The target is an Hpt domain-containing protein from Novosphingopyxis.

Target sequence: MSFLDKGEPALAVPLLDAEQTEQLLQTTGFEAFSGFMAGFVGELENRPAIIAEQWTLGDHAAARASAHYLKGPALTIGAARIAALCESIERGDEDRSQRLIGLLQEAAEETGRAVRALIAL

Starting minibinder sequence: SSSEEMREAAREAADRNAASASPEERELLRKTLEAAAGGPEDWYYFWKYLREYLELVRERERRERRRRR

In silico complex, binder last:
């Protein structure tokens, strides 16, 4: 691990689980795969900011619920780091959650770029 | 919209896999498409059923690879 991600196991997880993303592609065909991935990218453009705002406003229960709902699609498409961060936010204590939410926003940007490159948008 | 794109994607996946699908796979796809038709508030169930479907397909493909060896 680099010194920047010391103490956060989720950062050792790759952005995308290649086996899982390839399985989705093989199961659905490229056009359906691209549709699912585009839908997920749309969620990444909004959901992490919503989580951050809910946390800042003190509605921690809403922030955890929003992390839970983002975790599902992340697991489905193989966005492994997003899923790990959402799990940690959902189950983490309040001391860690603000840092984890910041890491989620960064991972969302990185994952969005990776997915766009994968589907050649 | 994202919901419309995901509904189309699920329908295409169902068509692609229809001939090979087990009864359990067909039922999970049916539930996935029903959740997709229900709009954004059913999104949790859409992704849940889709993931379960993909796991069954992965298990079937592993069995088929073993038999072909």
């Amino acid at each position: 691990m680099s010194f920047l991600d010391k103490g956060e196991p989720a950062l050792a997880v790759p952005l995308l689980d290649a086996e899982q993303t390839e399985q989705l592609l093989q199961t659905t065909g490229f056009e359906a795969f691209s549709g699912f991935m585009a839908g997920f990218v749309g969620e990444l453009e909004n959901r992490p900011a919503i989580i951050a705002e809910q946390w800042t406003l003190g509605d921690h229960a809403a922030a955890r619920a929003s992390a839970h709902y983002l975790k599902g699609p992340a697991l489905t498409i193989g966005a492994a780091r997003i899923a790990a961060l959402c799990e940690s936010i959902e189950r983490g204590d309040e001391d860690r959650s603000q840092r984890l939410i910041g890491l989620l926003q960064e991972a969302a940007e990185e994952t969005g770029r990776a997915v766009r490159a994968l589907i050649a948008l | 919209s994202s919901s419309e794109e995901m509904r189309e994607a699920a329908r295409e996946a169902a068509d692609r896999n229809a001939a090979s699908a087990s009864p359990e796979e067909r039922e999970l796809l049916r539930k996935t498409l029903e959740a997709a038709a229900g709009g954004p508030e059913d999104w949790y169930y859409f992704w849940k059923y889709l993931r379960e479907y993909l796991e069954l397909v992965r298990e079937r493909e592993r069995r088929e690879r073993r038999r072909r060896r």

All structures and binding outcomes described here are computational predictions, not measurements.

The first variant, S2R+E5R, has higher predicted affinity than the starting design and becomes the baseline. Binder Ser2 has no persistent contact, whereas Arg2 lies against target Gly42 and forms a salt bridge with Glu45. Binder Glu5 only grazes target Ala38, while Arg5 rests on target Gly35. Added positive charge plausibly suits this acidic target helix, although neither substitution is tested alone.

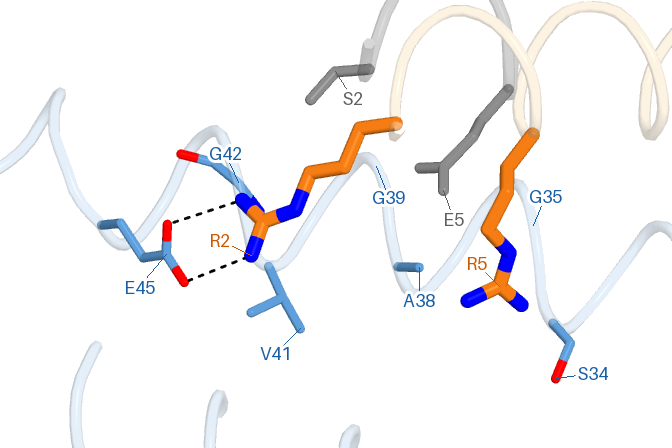
S2R+E5R near target Gly35, Ala38, Gly42 and Glu45, with old side chains in gray, new ones in orange and target residues in blue. These views use one predicted model apiece and draw its polar contacts as dashes; the description keeps to bonds found in a majority of the models.

M6L+E12L greatly improves predicted binding, and both substitutions are carried forward. Binder Leu6 covers target Phe36 and Gly39, as methionine does. At binder position 12, a hydrogen bond to the backbone of target Ala32 gives way to packing against Glu31. Removing a carboxylate near Glu31 may relieve repulsion, and a less flexible side chain may suit Phe36, but the two effects cannot be separated.

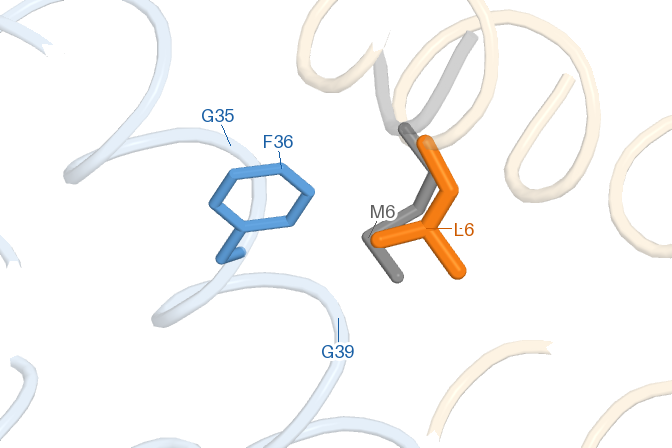
M6L beside target Gly35, Phe36 and Gly39.

W43R is favored by the calculation and joins the baseline. Binder Trp43 makes only marginal contact with target Glu43, whereas Arg43 forms a salt bridge with it. The bridge from binder Arg2 to target Glu45 also reappears. A cation is probably a better neighbor for this carboxylate than a bulky aromatic ring.

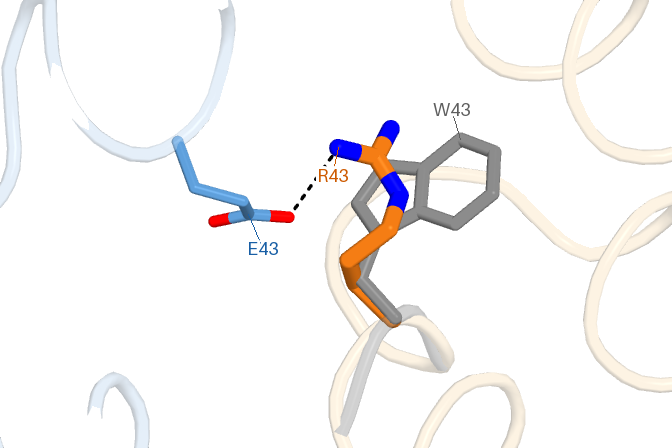
W43R and target Glu43.

With N17L, predicted affinity is lower, so asparagine is retained. Binder Asn17 hydrogen bonds to the backbone of target Thr27. Leucine still touches that residue, but its hydrocarbon side chain cannot form the bond, which likely accounts for the loss.

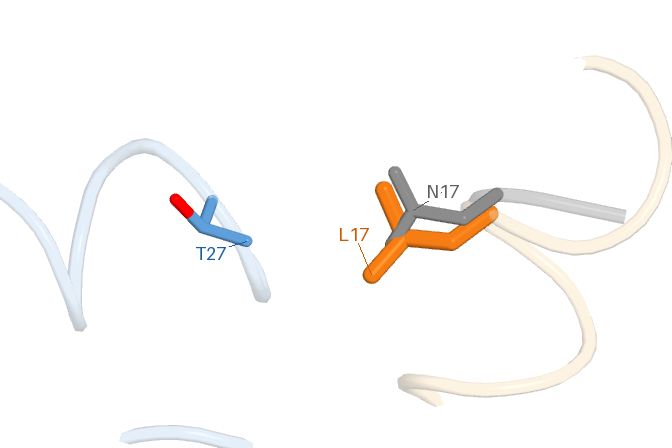
N17L next to target Thr27.

Y44Q sharply reduces predicted binding and is not kept. In the baseline, binder Tyr44 lies against target His68 and Tyr69 and hydrogen bonds to His68. The variant cannot be placed reliably on the target, so its contacts are unknown. Glutamine can form hydrogen bonds but has no ring, suggesting that aromatic packing matters here.

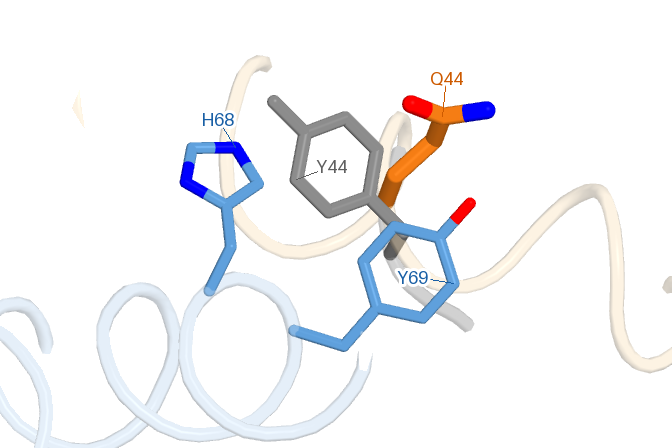
Y44Q superimposed on the baseline pose, with target His68 and Tyr69.

The calculation strongly disfavors A10S+L50F, and the baseline stands. Binder Ala10 and Leu50 both contact target Phe36, and Leu50 also meets target Thr76. No dependable binding geometry emerges for the variant. Serine may bring an unsatisfied hydroxyl into a nonpolar region, or phenylalanine may overfill the space that leucine occupies.

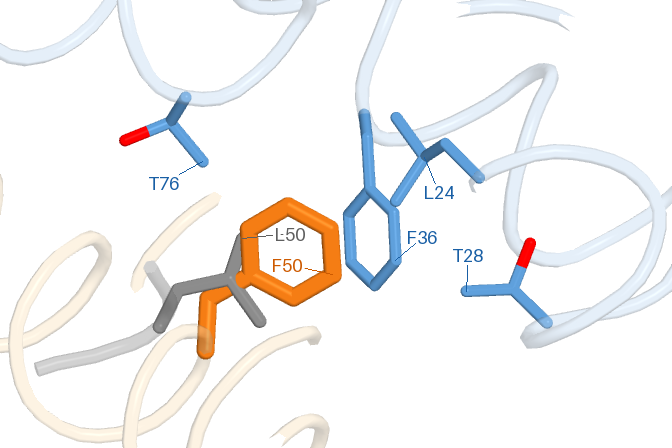
L50F among target Leu24, Thr28, Phe36 and Thr76.

Predicted affinity is much lower for A13F+L54Y, which is discarded. Binder Phe13 keeps the alanine's contacts with target Thr28 and Phe36, and binder Tyr54 reaches target Gln20 and Gln23 in addition to Leu24. Elsewhere, binder Arg43 loses its salt bridge to target Glu43, and binder Tyr44 no longer packs against target His68. One or both larger rings may shift the binder, so reaching more target residues need not mean a better fit.

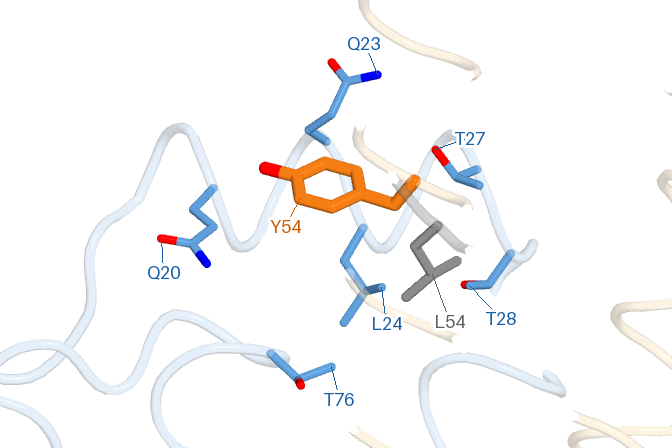
L54Y with target Gln20, Gln23, Leu24 and Thr27.

R43K+R51Q reduces predicted binding and is not adopted. Binder Lys43 preserves the salt bridge with target Glu43. Binder Arg51 lies along target Leu75 and Thr76 and hydrogen bonds to the Gly72 backbone, whereas the shorter glutamine retains only Thr76. The contacts point to position 51 as the likelier cause, though the variant does not isolate it.

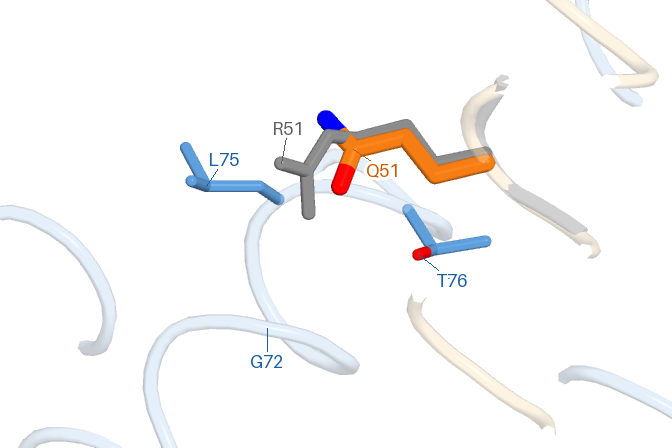
R51Q near target Gly72, Leu75 and Thr76.

For S20I, predicted affinity is higher, and the substitution enters the baseline. Neither serine nor isoleucine at this site in the binder's first helix has a lasting target contact. Elsewhere, binder Arg51 gains a hydrogen bond to target Thr76, while binder Arg43 loses its bridge to target Glu43 and binder Tyr44 its packing against target His68. These mixed changes do not explain the gain, which may arise within the binder's own fold.

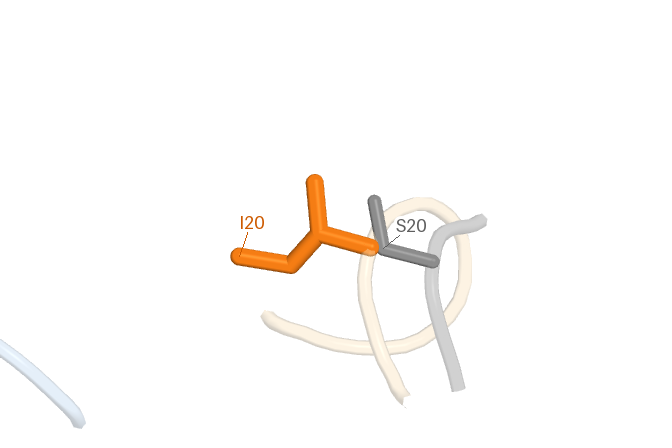
S20I, with no target residue close enough to be shown.

L12D+Y53M is strongly disfavored by the calculation and is dropped. Binder Leu12 rests against target Glu31, whereas Asp12 touches target Ala32 and puts a negative charge close to Glu31. In the binder's third helix, Met53 keeps the tyrosine's contact with target Thr27. Binder Trp47 loses a hydrogen bond to target Glu43, although binder Arg2 and Arg58 gain others. Repulsion at position 12 would agree with the M6L+E12L result, but both variants carry a second substitution.

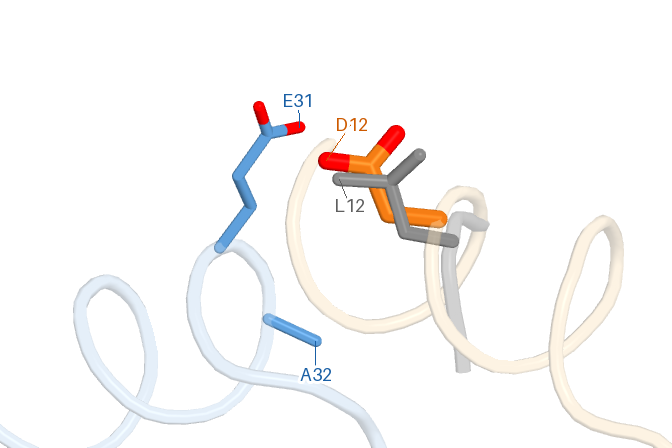
L12D beside target Glu31 and Ala32.

With G38K+D42G, predicted binding is greatly reduced, and neither substitution is kept. Binder Gly38 in the second helix and Asp42 in the third have no stable target contacts, and the variant's placement is uncertain. Interface contacts thus offer no explanation. Glycine permits unusual backbone angles but weakens helices, so removing one and adding another may disturb the junction between these helices.

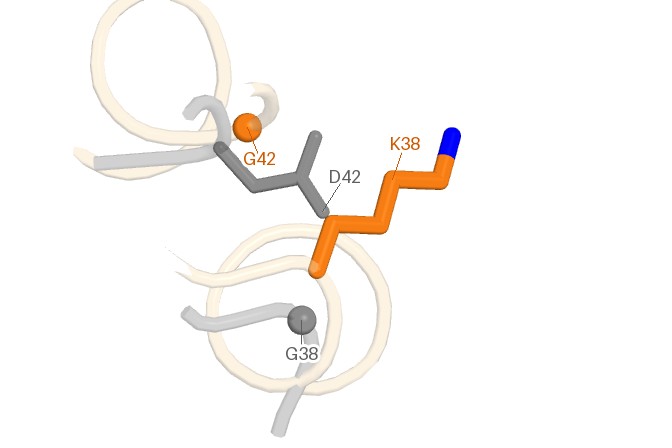
G38K+D42G superimposed on the baseline pose, with no target residue near enough to draw.

Y53W+R58K leaves predicted binding essentially unchanged, and the baseline is retained. Binder Trp53 extends the tyrosine's contact with target Thr27 to Thr28. Binder Lys58 stays against target Gln23 and adds a hydrogen bond to Gln20. These gains may be offset by the loss of hydrogen bonds from binder Arg51 to target Gly72 and Thr76.

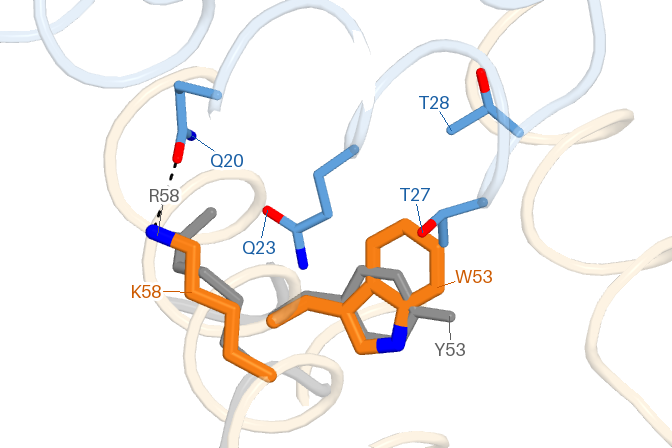
Y53W+R58K with target Gln20, Gln23, Thr27 and Thr28.

E8R+Y53W has about the same predicted affinity as the baseline and is not carried forward. Binder Glu8 sits near the like charge of target Glu31, and Arg8 turns this into a salt bridge. Binder Trp53 again spans target Thr27 and Thr28, and binder Arg51 again loses its hydrogen bond to target Thr76. The new charge pair either contributes little or is balanced by a cost of the tryptophan.

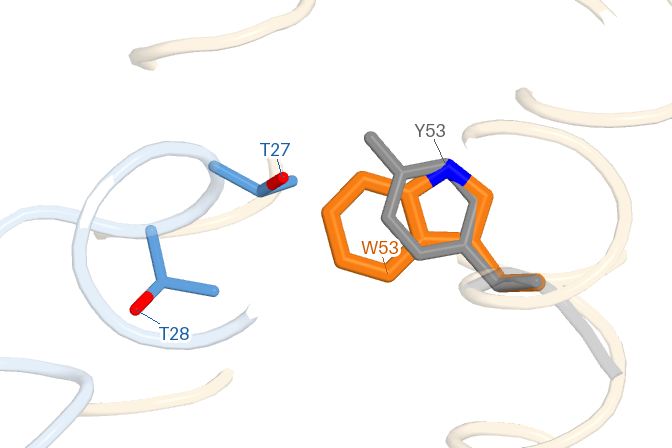
Y53W next to target Thr27 and Thr28.

E61K gives much lower predicted affinity and is set aside. Neither side chain at this site in the binder's third helix steadily engages the target. In the variant, binder Tyr53 and Leu54 lose contact with target Thr27, and Leu54 also leaves target Leu24, while binder Ala10, Arg43 and Tyr44 regain earlier contacts. The pattern suggests a shifted binding geometry, but does not show why lysine would cause it.

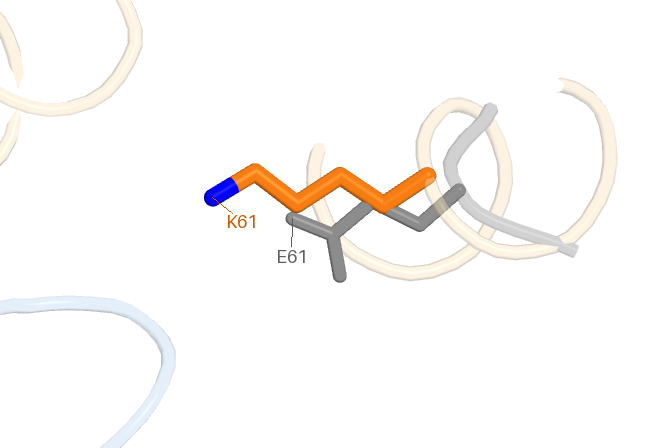
E61K with the baseline binder superimposed on the variant's pose and no target residue near enough to draw.

Predicted binding is greatly reduced by N17L+R58Q, leaving the baseline in place. Binder Leu17 gives up the asparagine's hydrogen bond to the backbone of target Thr27 and only brushes that residue. Binder Gln58 contacts target Gln23 as arginine does, but binder Arg51 loses its hydrogen bonds to target Gly72 and Thr76. Since N17L alone is disfavored less severely, R58Q may add to the penalty.

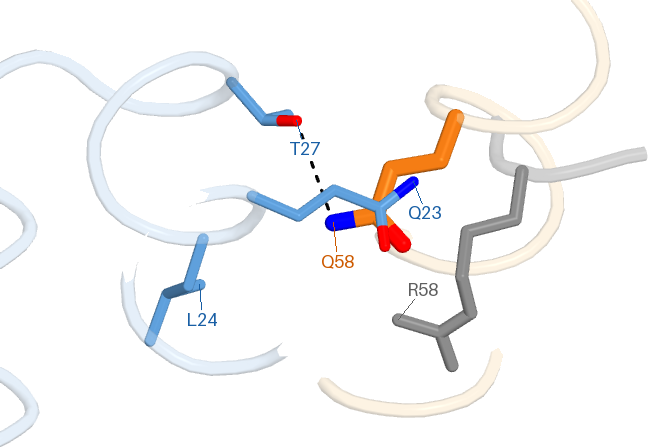
R58Q near target Gln23, Leu24 and Thr27.

R5A+A10V is heavily disfavored by the calculation and is not retained. Binder Arg5 lies across target Gly35 and Ala38, which alanine does not reach. Binder Val10 engages target Phe36 more fully than Ala10 does, yet binder Leu6 loses its contact with Phe36, and binder Arg2 its packing against target Gly42. Both the shortened side chain and crowding by the branched valine could loosen the first helix's fit.

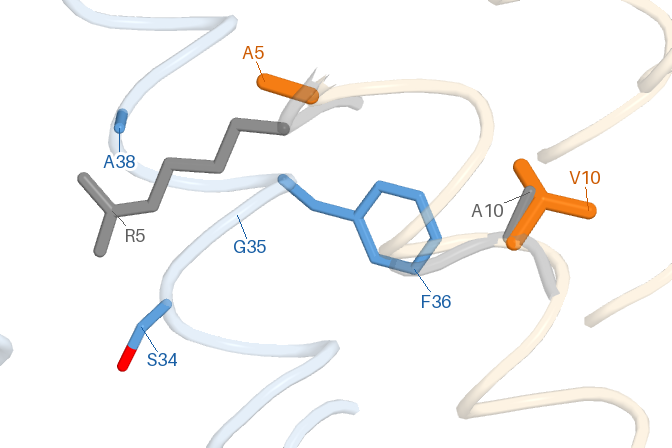
R5A+A10V with target Ser34, Gly35, Phe36 and Ala38.

For R58K+E61K, predicted binding is about unchanged, so the baseline stays. Binder Lys58 exchanges the arginine's packing against target Gln23 for a hydrogen bond to Gln20, and binder Lys61 comes into slight contact with target Thr27. The large penalty of E61K alone is absent, suggesting that Lys58 compensates and that the effect of position 61 depends on its neighbors.

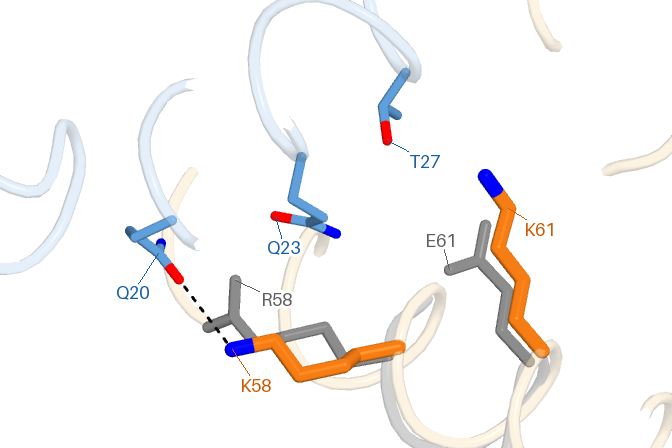
R58K+E61K beside target Gln20, Gln23 and Thr27.

The best design overall is S2R+E5R+M6L+E12L+S20I+W43R. Its predicted affinity is much higher than that of the starting design, and its interface is modelled with confidence.

Final sequence: SRSERLREAARLAADRNAAIASPEERELLRKTLEAAAGGPEDRYYFWKYLREYLELVRERERRERRRRR

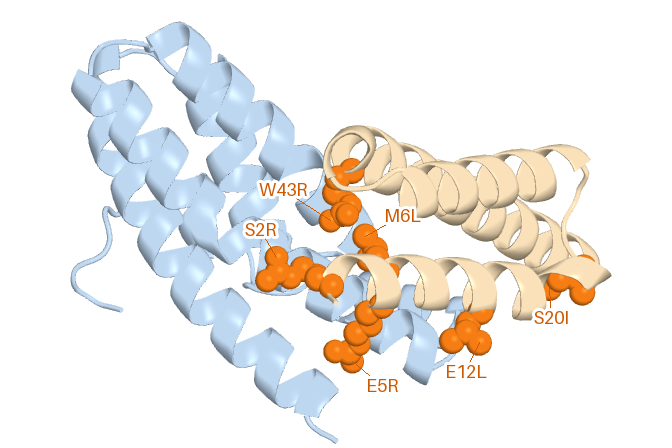
The final complex, with the target in pale blue, the binder in pale orange and side chains that differ from the start as orange spheres.

The predictions favor a closely fitted nonpolar core around target Phe36, formed by binder Leu6, Ala9, Ala13, Phe46, Trp47 and Leu50. Binder Trp47 also reaches target Phe40, Pro73, Thr76 and Ile77, though it is never varied. Alanine at binder positions 10 and 13 and leucine at 50 and 54 appear to be large enough, as every variant enlarging them is strongly disfavored, albeit always as a double substitution.

Around this core, the calculation favors an aromatic residue at binder position 44 against target Tyr69, and hydrogen bond donors facing the target backbone: binder Asn17 at target Thr27 and, probably, binder Arg51 at target Gly72. Along the acidic target helix bearing Glu31, Glu43 and Glu45, it favors arginine at binder positions 2, 5 and 43 and uncharged leucine at 12, although the Arg43 salt bridge is absent from the final model. Away from the interface, isoleucine is preferred to serine at binder position 20.

The predictions argue against an acidic residue at binder position 12, extra bulk in the core, and loss of hydrogen bonds to the target backbone. They also advise caution at sites without direct contacts, since both G38K+D42G and E61K on its own sharply lower predicted affinity.